# Designing a minibinder for a Lacibacter Cro/C1-type protein

The target is a Cro/C1-type helix-turn-helix DNA-binding protein from Lacibacter.

Target sequence: MKSKEEIIEIEIAEIDLYIINKARELRVARRMSQLKLSIALNLAEGAVSKIENPKQRAKYNIRHINLLAKALKCNPADLLPPKPLKNDVIRAKLKITRNPKDRKGEPNYVVISKVPVKNHD

Starting binder: GLTEEEFDEYEYNTGFMDILYDLREYLRRKGLSQKFNEEDLLRFLDEEDYGYLSEEEREELAEFYRAVAERFPTLEDFLEYAKRRIKEELQ

Co-folded model of the target and the binder:
């Protein structure tokens, strides 16, 4: 089996990346497709796919946290870090991985590095 | 329609339905017909962000697409069917 590998670099708030990854973890644990979760959130059918794709720069907003908790049958706090994250905005590098257990046709993006974006005033 | 087992397989074990929703949007943007046309699928995969698919995954997606084409008049008809089935599952 042969696929292209690609490294993606993005600037994103560390909290946004955290929430996206946690929601994905919970979605996969419940055997929910991206499509099924989008419909459960009453969003456009492609919404979760776009949010989980780092190239699209989409993210969940605070209203979505409550909707995710209902759809994923978890507490809203389960989607948030238990303590403040170290960084505000990061430059993250992600890579697509292809594990035998992954759903066919769904990309799995793994964070391979994170560096803070420095602001000096 | 699809049997319950077939629908569960494609919906739970693959991302293929999600890709077909993206194809619908691509066809809409291009002003192309929603009738099934495998050449449209292949062009879509080449022009859009699907280089992550292995050759095996592309072939399996094409097989899924052809199986759907045998049972539904258009891509839109299938996707509306799939949305209804998923809404019922969420109840």
């Amino acid at each position: 089996m042969k696929s292209k590998e690609e490294i993606i670099e993005i600037e994103i708030a560390e909290i946004d990346l955290y929430i996206i990854n946690k929601a994905r973890e919970l979605r996969v644990a419940r055997r929910m497709s991206q499509l099924k979760l989008s419909i459960a959130l009453n969003l456009a059918e492609g919404a979760v796919s776009k949010i989980e794709n780092p190239k699209q720069r989409a993210k969940y907003n605070i209203r979505h946290i409550n909707l995710l908790a209902k759809a994923l049958k978890c507490n809203p706090a389960d989607l948030l870090p238990p303590k403040p994250l170290k960084n505000d905005v990061i430059r993250a590098k992600l890579k697509i991985t292809r594990n035998p257990k992954d759903r066919k046709g769904e990309p799995n993006y793994v964070v391979i590095s994170k560096v803070p974006v420095k602001n000096h005033d | 329609g699809l049997t319950e087992e077939e629908f569960d397989e494609y919906e739970y074990n693959t991302g293929f339905m999600d890709i077909l929703y993206d194809l619908r949007e691509y066809l809409r943007r291009k002003g192309l017909s929603q009738k099934f046309n495998e050449e449209d699928l292949l062009r879509f995969l080449d022009e859009e962000d699907y280089g992550y698919l292995s050759e095996e995954e592309r072939e399996e997606l094409a097989e899924f697409y052809r199986a759907v084409a045998e049972r539904f008049p258009t891509l839109e008809d299938f996707l509306e069917y799939a949305k209804r089935r998923i809404k019922e599952e969420l109840q």

Every structure and binding change here is computed by a prediction model, and none is measured.

## Around the target's Arg103–Pro107 loop

Binder Gly15, in helix 2, makes a backbone hydrogen bond with target Lys104. Would you keep G15E or drop it?

Result: Drop it; predicted binding suffers badly. Glu15 forms a salt bridge with target Arg98, but the pose shifts and three binder residues lose backbone bonds to target Arg103. Glycine probably allows a close approach that glutamate obstructs.

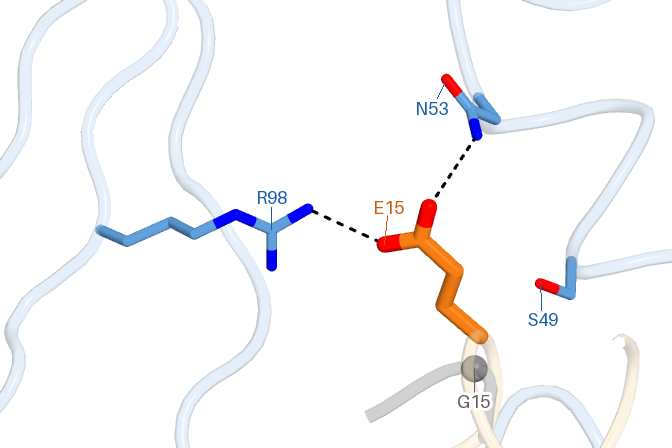
G15E with target Ser49, Asn53 and Arg98, the old binder overlaid on the new pose (old side chain gray, new orange, target residues blue). Dashes in these pictures mark polar contacts in a single prediction; a bond that most other predictions lack is treated as absent in the text.

Next door, binder Phe16 rests against target Lys104 and Gly105. Would F16V hurt the binder's grip?

Result: Yes, the modelled grip is far weaker. Val16 makes no lasting contact, the binder moves, and the same bonds to target Arg103 disappear. Valine seems too short to support the loop.

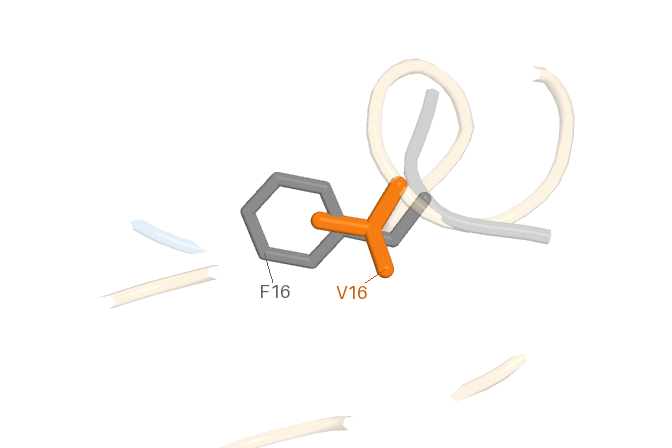
F16V, with the old binder overlaid on the new pose and no target residue near enough to draw.

Binder Glu11, in helix 1, hydrogen-bonds to target Ser33 and Arg103, while Leu90, in helix 5, lies against target Lys36, Ile39 and Ala40. Is E11R/L90I bad news for binding?

Result: Yes, the prediction is much worse, and the binder cannot be placed reliably. A positive charge near target Arg103 or a differently branched side chain at 90 could be responsible.

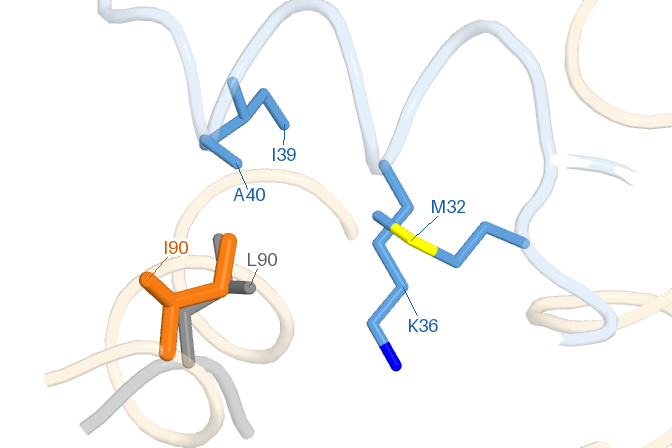
L90I with target Met32, Lys36, Ile39 and Ala40.

Tyr52, in a binder loop, contacts target Ile96, Gly105 and Pro107 and hydrogen-bonds to the Gly105 backbone. Which binds more strongly, Y52W or the running best?

Result: Neither; they are predicted to be about equivalent, so tyrosine stays. Trp52 lacks the hydrogen bond but also reaches target Arg98 and Glu106. Broader packing may compensate.

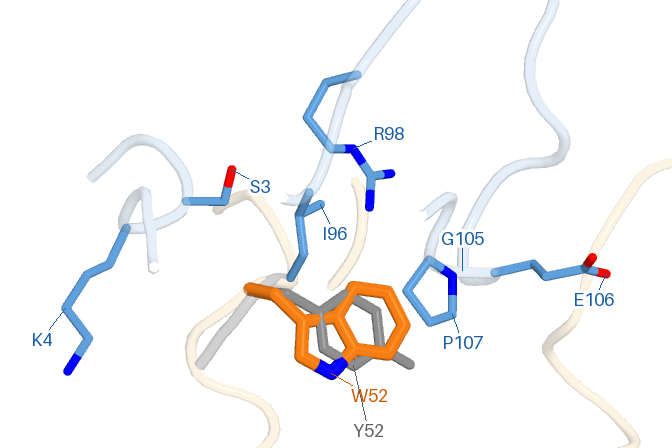
Y52W with target residues including Ile96, Arg98, Gly105 and Pro107.

Binder Asn13, in helix 1, shares a backbone hydrogen bond with target Lys104. Would you expect N13G to loosen the hold?

Result: No, the computed hold barely changes, and the edit is not adopted. Gly13 only grazes target Arg103, while binder Tyr12 gains packing on target Met32 and Arg103, perhaps offsetting the lost bond.

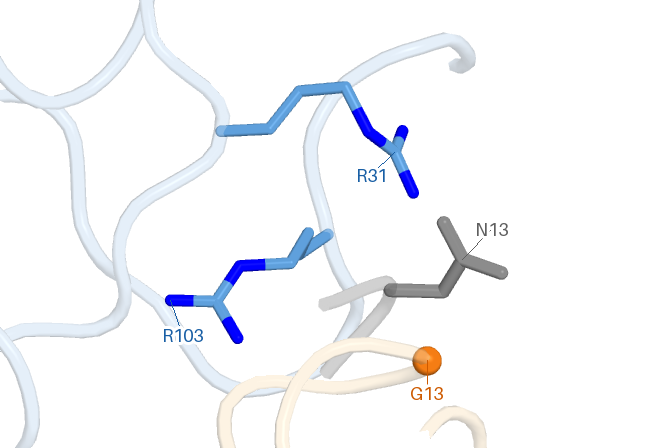
N13G with target Arg31 and Arg103.

## The target's Leu35–Ala40 patch and neighbouring loops

Binder Ile86, in helix 5, nestles against target Leu35, Lys36 and Ile39. Could I86A boost affinity?

Result: No, predicted affinity falls sharply, and no dependable pose emerges. Alanine probably leaves this largely hydrophobic patch uncovered.

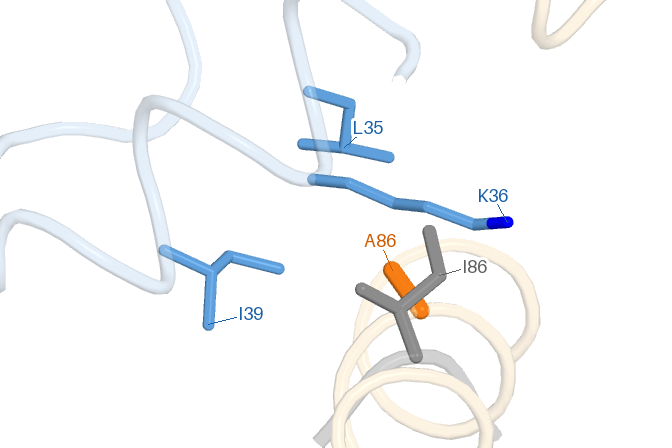
I86A with target Leu35, Lys36 and Ile39.

Binder loop residue Thr14 makes a backbone bond with target Arg103 and touches Lys104; binder Leu53, in another loop, touches target Gly105. Would you keep T14V/L53Q?

Result: Drop it; modelled binding is far poorer. Val14 lies against target Ser33, Arg103 and Glu106 without the bond, and Gln53 has no stable contact. Binder Tyr12 and Asn13 also lose their bonds to the target loop. Either edit may have unsettled it.

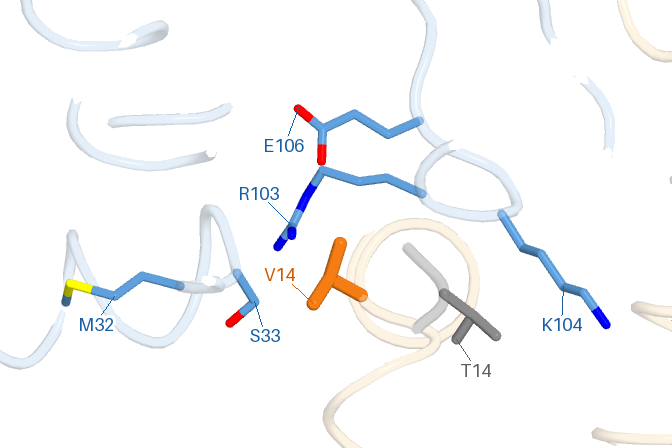
T14V with target Met32, Ser33, Arg103, Lys104 and Glu106.

Binder Asp22, in helix 2, just brushes target Ser49, and Ile86 covers target Leu35, Lys36 and Ile39. Would D22L/I86E hurt the grip?

Result: Yes, it is predicted to weaken greatly. Leu22 meets target Lys50, and Glu86 keeps the same three neighbours. Burying a charge against hydrophobic side chains is a plausible cost, though D22L may contribute.

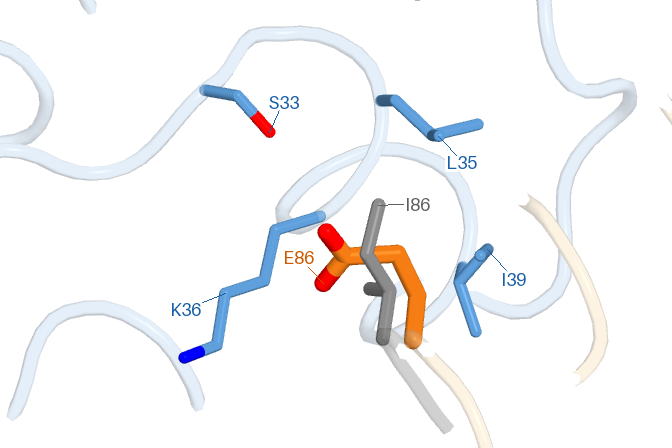
I86E with target Ser33, Leu35, Lys36 and Ile39.

## The binder's central loop and helix 4

Binder Tyr52 spans target Ile96, Gly105 and Pro107, whereas Glu56, in helix 4, has no regular partner. Is Y52R/E56K bad news?

Result: Yes, predicted binding declines. Arg52 has only a backbone bond with target Arg98, and Lys56 finds no partner. Losing the ring may matter, as may adding positive charge near a basic loop.

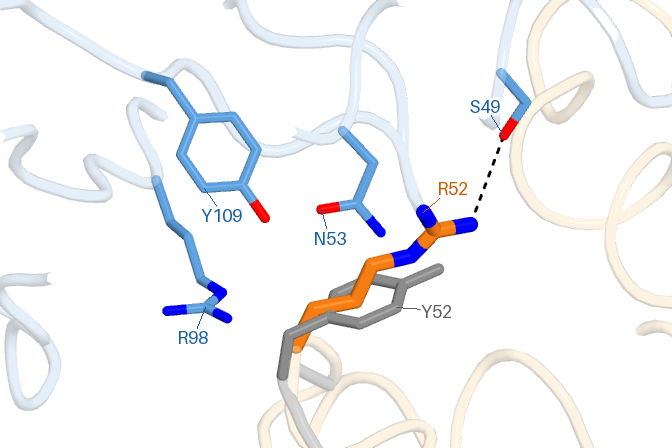
Y52R with target Ser49, Asn53, Arg98 and Tyr109, the old binder overlaid on the new pose.

Binder Glu11 bonds to target Ser33 and Arg103, and loop residue Gly51 skims target Lys4. How does E11W/G51Y rank against the running best?

Result: The running best is predicted to bind more strongly. Tyr51 gains packing on target Glu6 and Ile96, but Trp11 makes no consistent contact and binder Asn13 loses its bond to target Lys104. The new packing apparently cannot repay these losses, though neither edit is isolated.

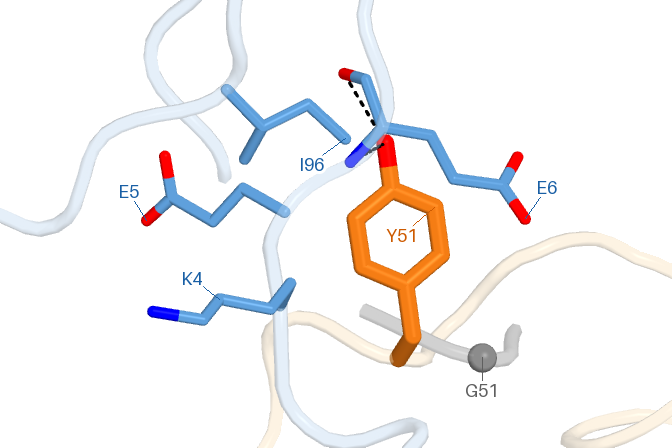
G51Y with target Lys4, Glu5, Glu6 and Ile96.

Would you expect Y52I/E56A, which replaces the binder's ring against target Ile96 and Pro107 along with the unpartnered Glu56, to loosen the hold?

Result: Yes, the computed hold loosens greatly. Ile52 touches target Lys55 and makes a backbone bond with Arg98, while Ala56 stays out of contact. Given that tryptophan is tolerated, position 52 probably needs an aromatic ring, but both nonaromatic candidates also alter Glu56.

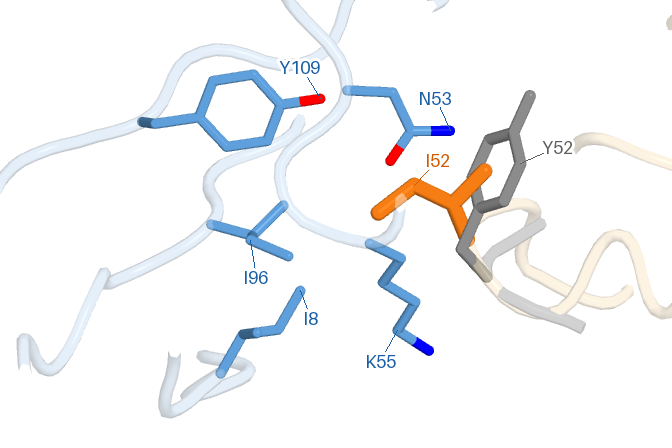
Y52I with target Ile8, Asn53, Lys55, Ile96 and Tyr109, the old binder overlaid on the new pose.

Binder Glu60, in helix 4, lies along target Lys104 and forms a salt bridge with it. Could E60L boost affinity?

Result: No, predicted affinity drops. Leu60 hardly reaches the lysine, and binder Phe16 loses contact with it too. The charge pair likely helps position the target loop.

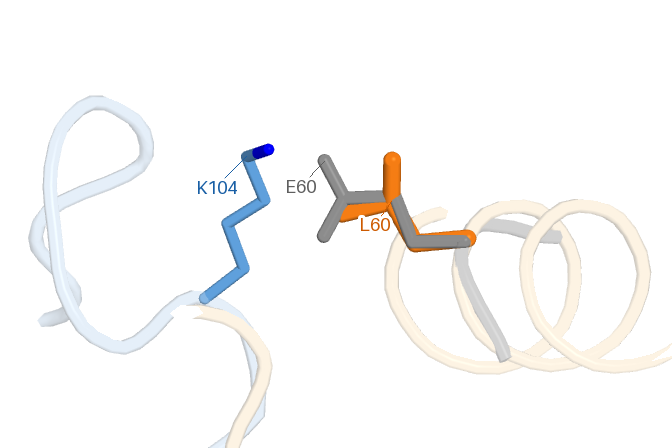
E60L with target Lys104.

## Helix 1 and the margins of the interface

Binder Tyr12, in helix 1, leans on target Arg31 and makes a backbone bond with Arg103. Would you keep Y12D or drop it?

Result: Keep it; predicted binding improves, making this the running best. Asp12 forms a salt bridge with target Arg31. Several backbone bonds to the target loop go, while binder Phe16 gains one to target Lys104. A small acid seems to suit this arginine-rich surface.

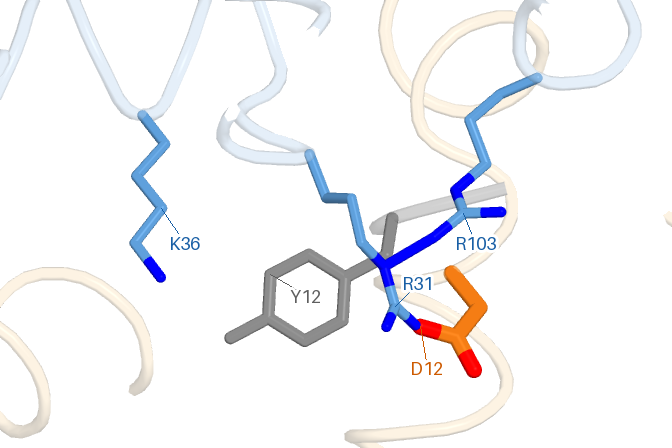
Y12D with target Arg31, Lys36 and Arg103.

Binder Leu79, in helix 5, makes no sustained target contact. Would L79I hurt the grip?

Result: Yes, the modelled grip weakens sharply. Ile79 is also out of contact, yet the pose shifts, breaking bonds from binder Phe16 to target Lys104 and binder Asp22 to target Ser49. Isoleucine's branching may disturb the binder's own packing.

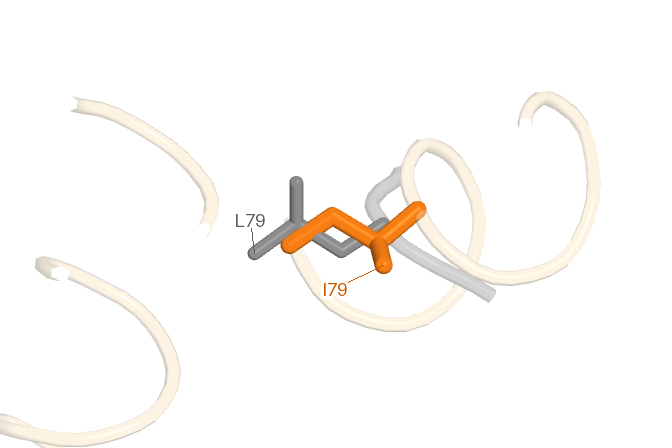
L79I, with no target residue near enough to draw.

Binder Asp12 now pairs with target Arg31. Is D12W bad news?

Result: Yes, binding is predicted to weaken. Trp12 spreads over target Val28, Arg31, Met32, Ser33 and Arg103, and backbone bonds to Arg103 return, but the salt bridge is gone. Aspartate outperforms both aromatics, suggesting that charge matters more here than coverage.

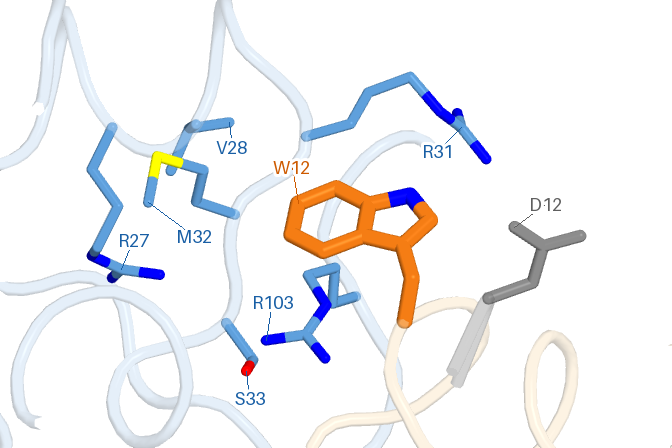
D12W with target Arg27, Val28, Arg31, Met32, Ser33 and Arg103.

Binder Glu80, in helix 5, sits near the like-charged target Glu45. Which binds more strongly, E80R or the running best?

Result: They look equivalent in the prediction, so Glu80 remains. Arg80 removes the like-charge pairing but finds no steady partner. The repulsion was probably minor.

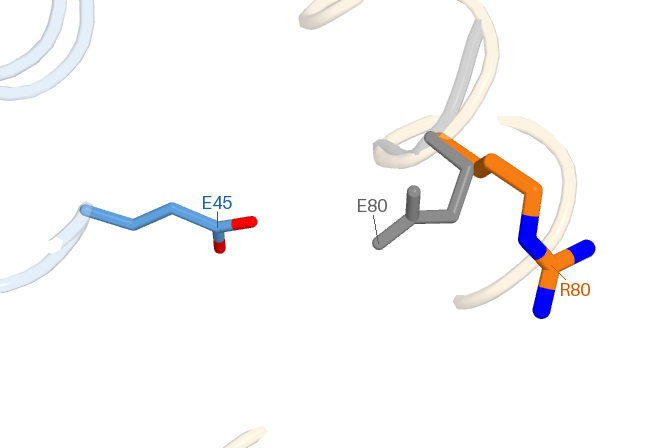
E80R with target Glu45.

Neither binder Asp8, in helix 1, nor Met17, in helix 2, keeps contact with the target. Would you expect D8E/M17I to loosen the hold?

Result: No, the predicted hold tightens, and this candidate becomes the running best. Glu8 stays out of contact and Ile17 only brushes target Leu35. However, binder residues 11, 12 and 13 gain backbone bonds with target Arg103, Arg31 and Lys104, respectively. The benefit may be indirect, and neither edit can be credited alone.

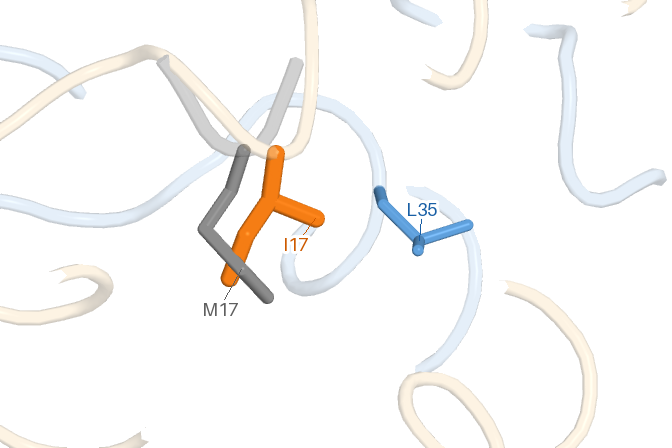
M17I with target Leu35.

Binder Glu11 makes a backbone bond with target Arg103, and Leu90 covers target Lys36, Ile39 and Ala40. Could E11Q/L90A boost affinity?

Result: No, computed affinity falls. Neither new residue holds a contact, and binder Glu89 loses its salt bridge to target Lys36. Alanine is probably too short for the patch, although E11Q may share the blame.

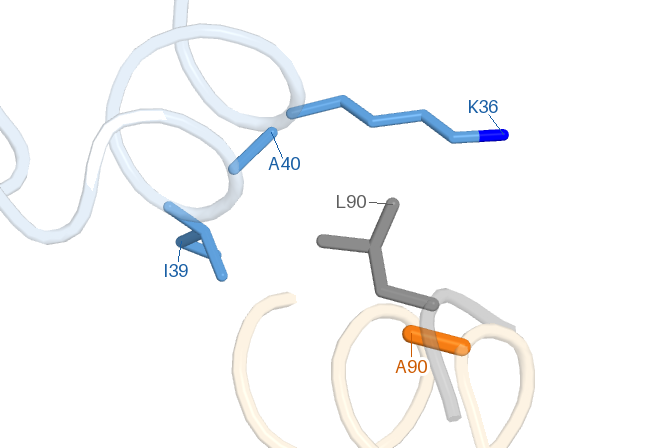
L90A with target Lys36, Ile39 and Ala40.

Binder Glu55, in helix 4, has no persistent target partner. Would you keep E55R?

Result: Drop it; predicted binding suffers. Arg55 has no lasting partner either, so the contacts do not explain the decline.

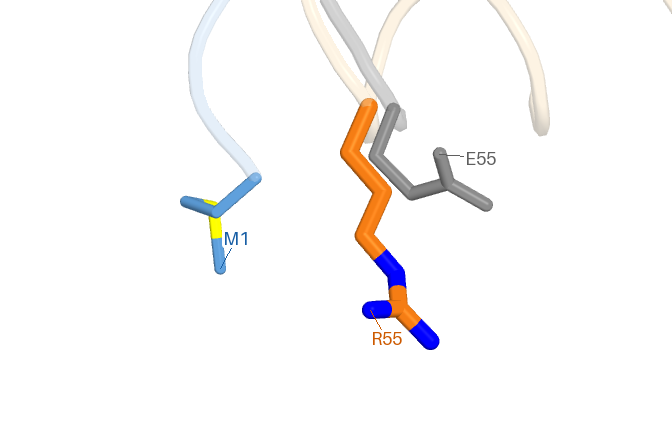
E55R with target Met1.

## What this target wants from a binder

The best design carries D8E/Y12D/M17I and is predicted to bind far better than the start, with a confidently modelled interface.

Final binder: GLTEEEFEEYEDNTGFIDILYDLREYLRRKGLSQKFNEEDLLRFLDEEDYGYLSEEEREELAEFYRAVAERFPTLEDFLEYAKRRIKEELQ

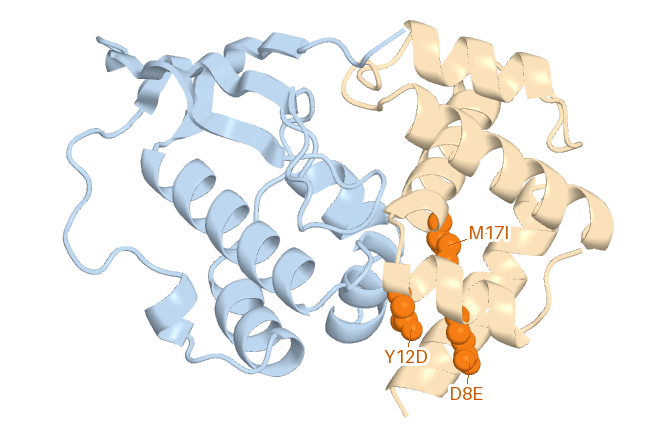
The final complex, with the target pale blue, the binder pale orange and side chains that differ from the start as orange spheres.

The predictions favor a close fit around the target's Arg103–Pro107 loop. Binder residues 11–15 supply backbone hydrogen bonds in this region, with glycine preferred at 15 and a large side chain, phenylalanine, at 16. An aromatic at 52, tyrosine or tryptophan, covers target Ile96 and Pro107.

They also favor acids facing the target's basic residues: Glu60 beside target Lys104 and Asp12 near target Arg31, although the latter contact is a backbone bond in the final model. Binder Glu57 pairs with target Arg98, and binder Arg24 and Lys83 with target Glu45, but these positions are untested.

On helix 5, the predictions favor a substantial hydrophobic side chain at 86 against target Leu35 and Ile39. Leu90 extends that patch, though its evidence comes only from paired edits.

Avoid crowding position 15, shrinking 16 or 86, or trading the acids at 12 and 60 for hydrophobic bulk. Treat residues outside the interface with care too, since even the conservative L79I is predicted to weaken binding greatly.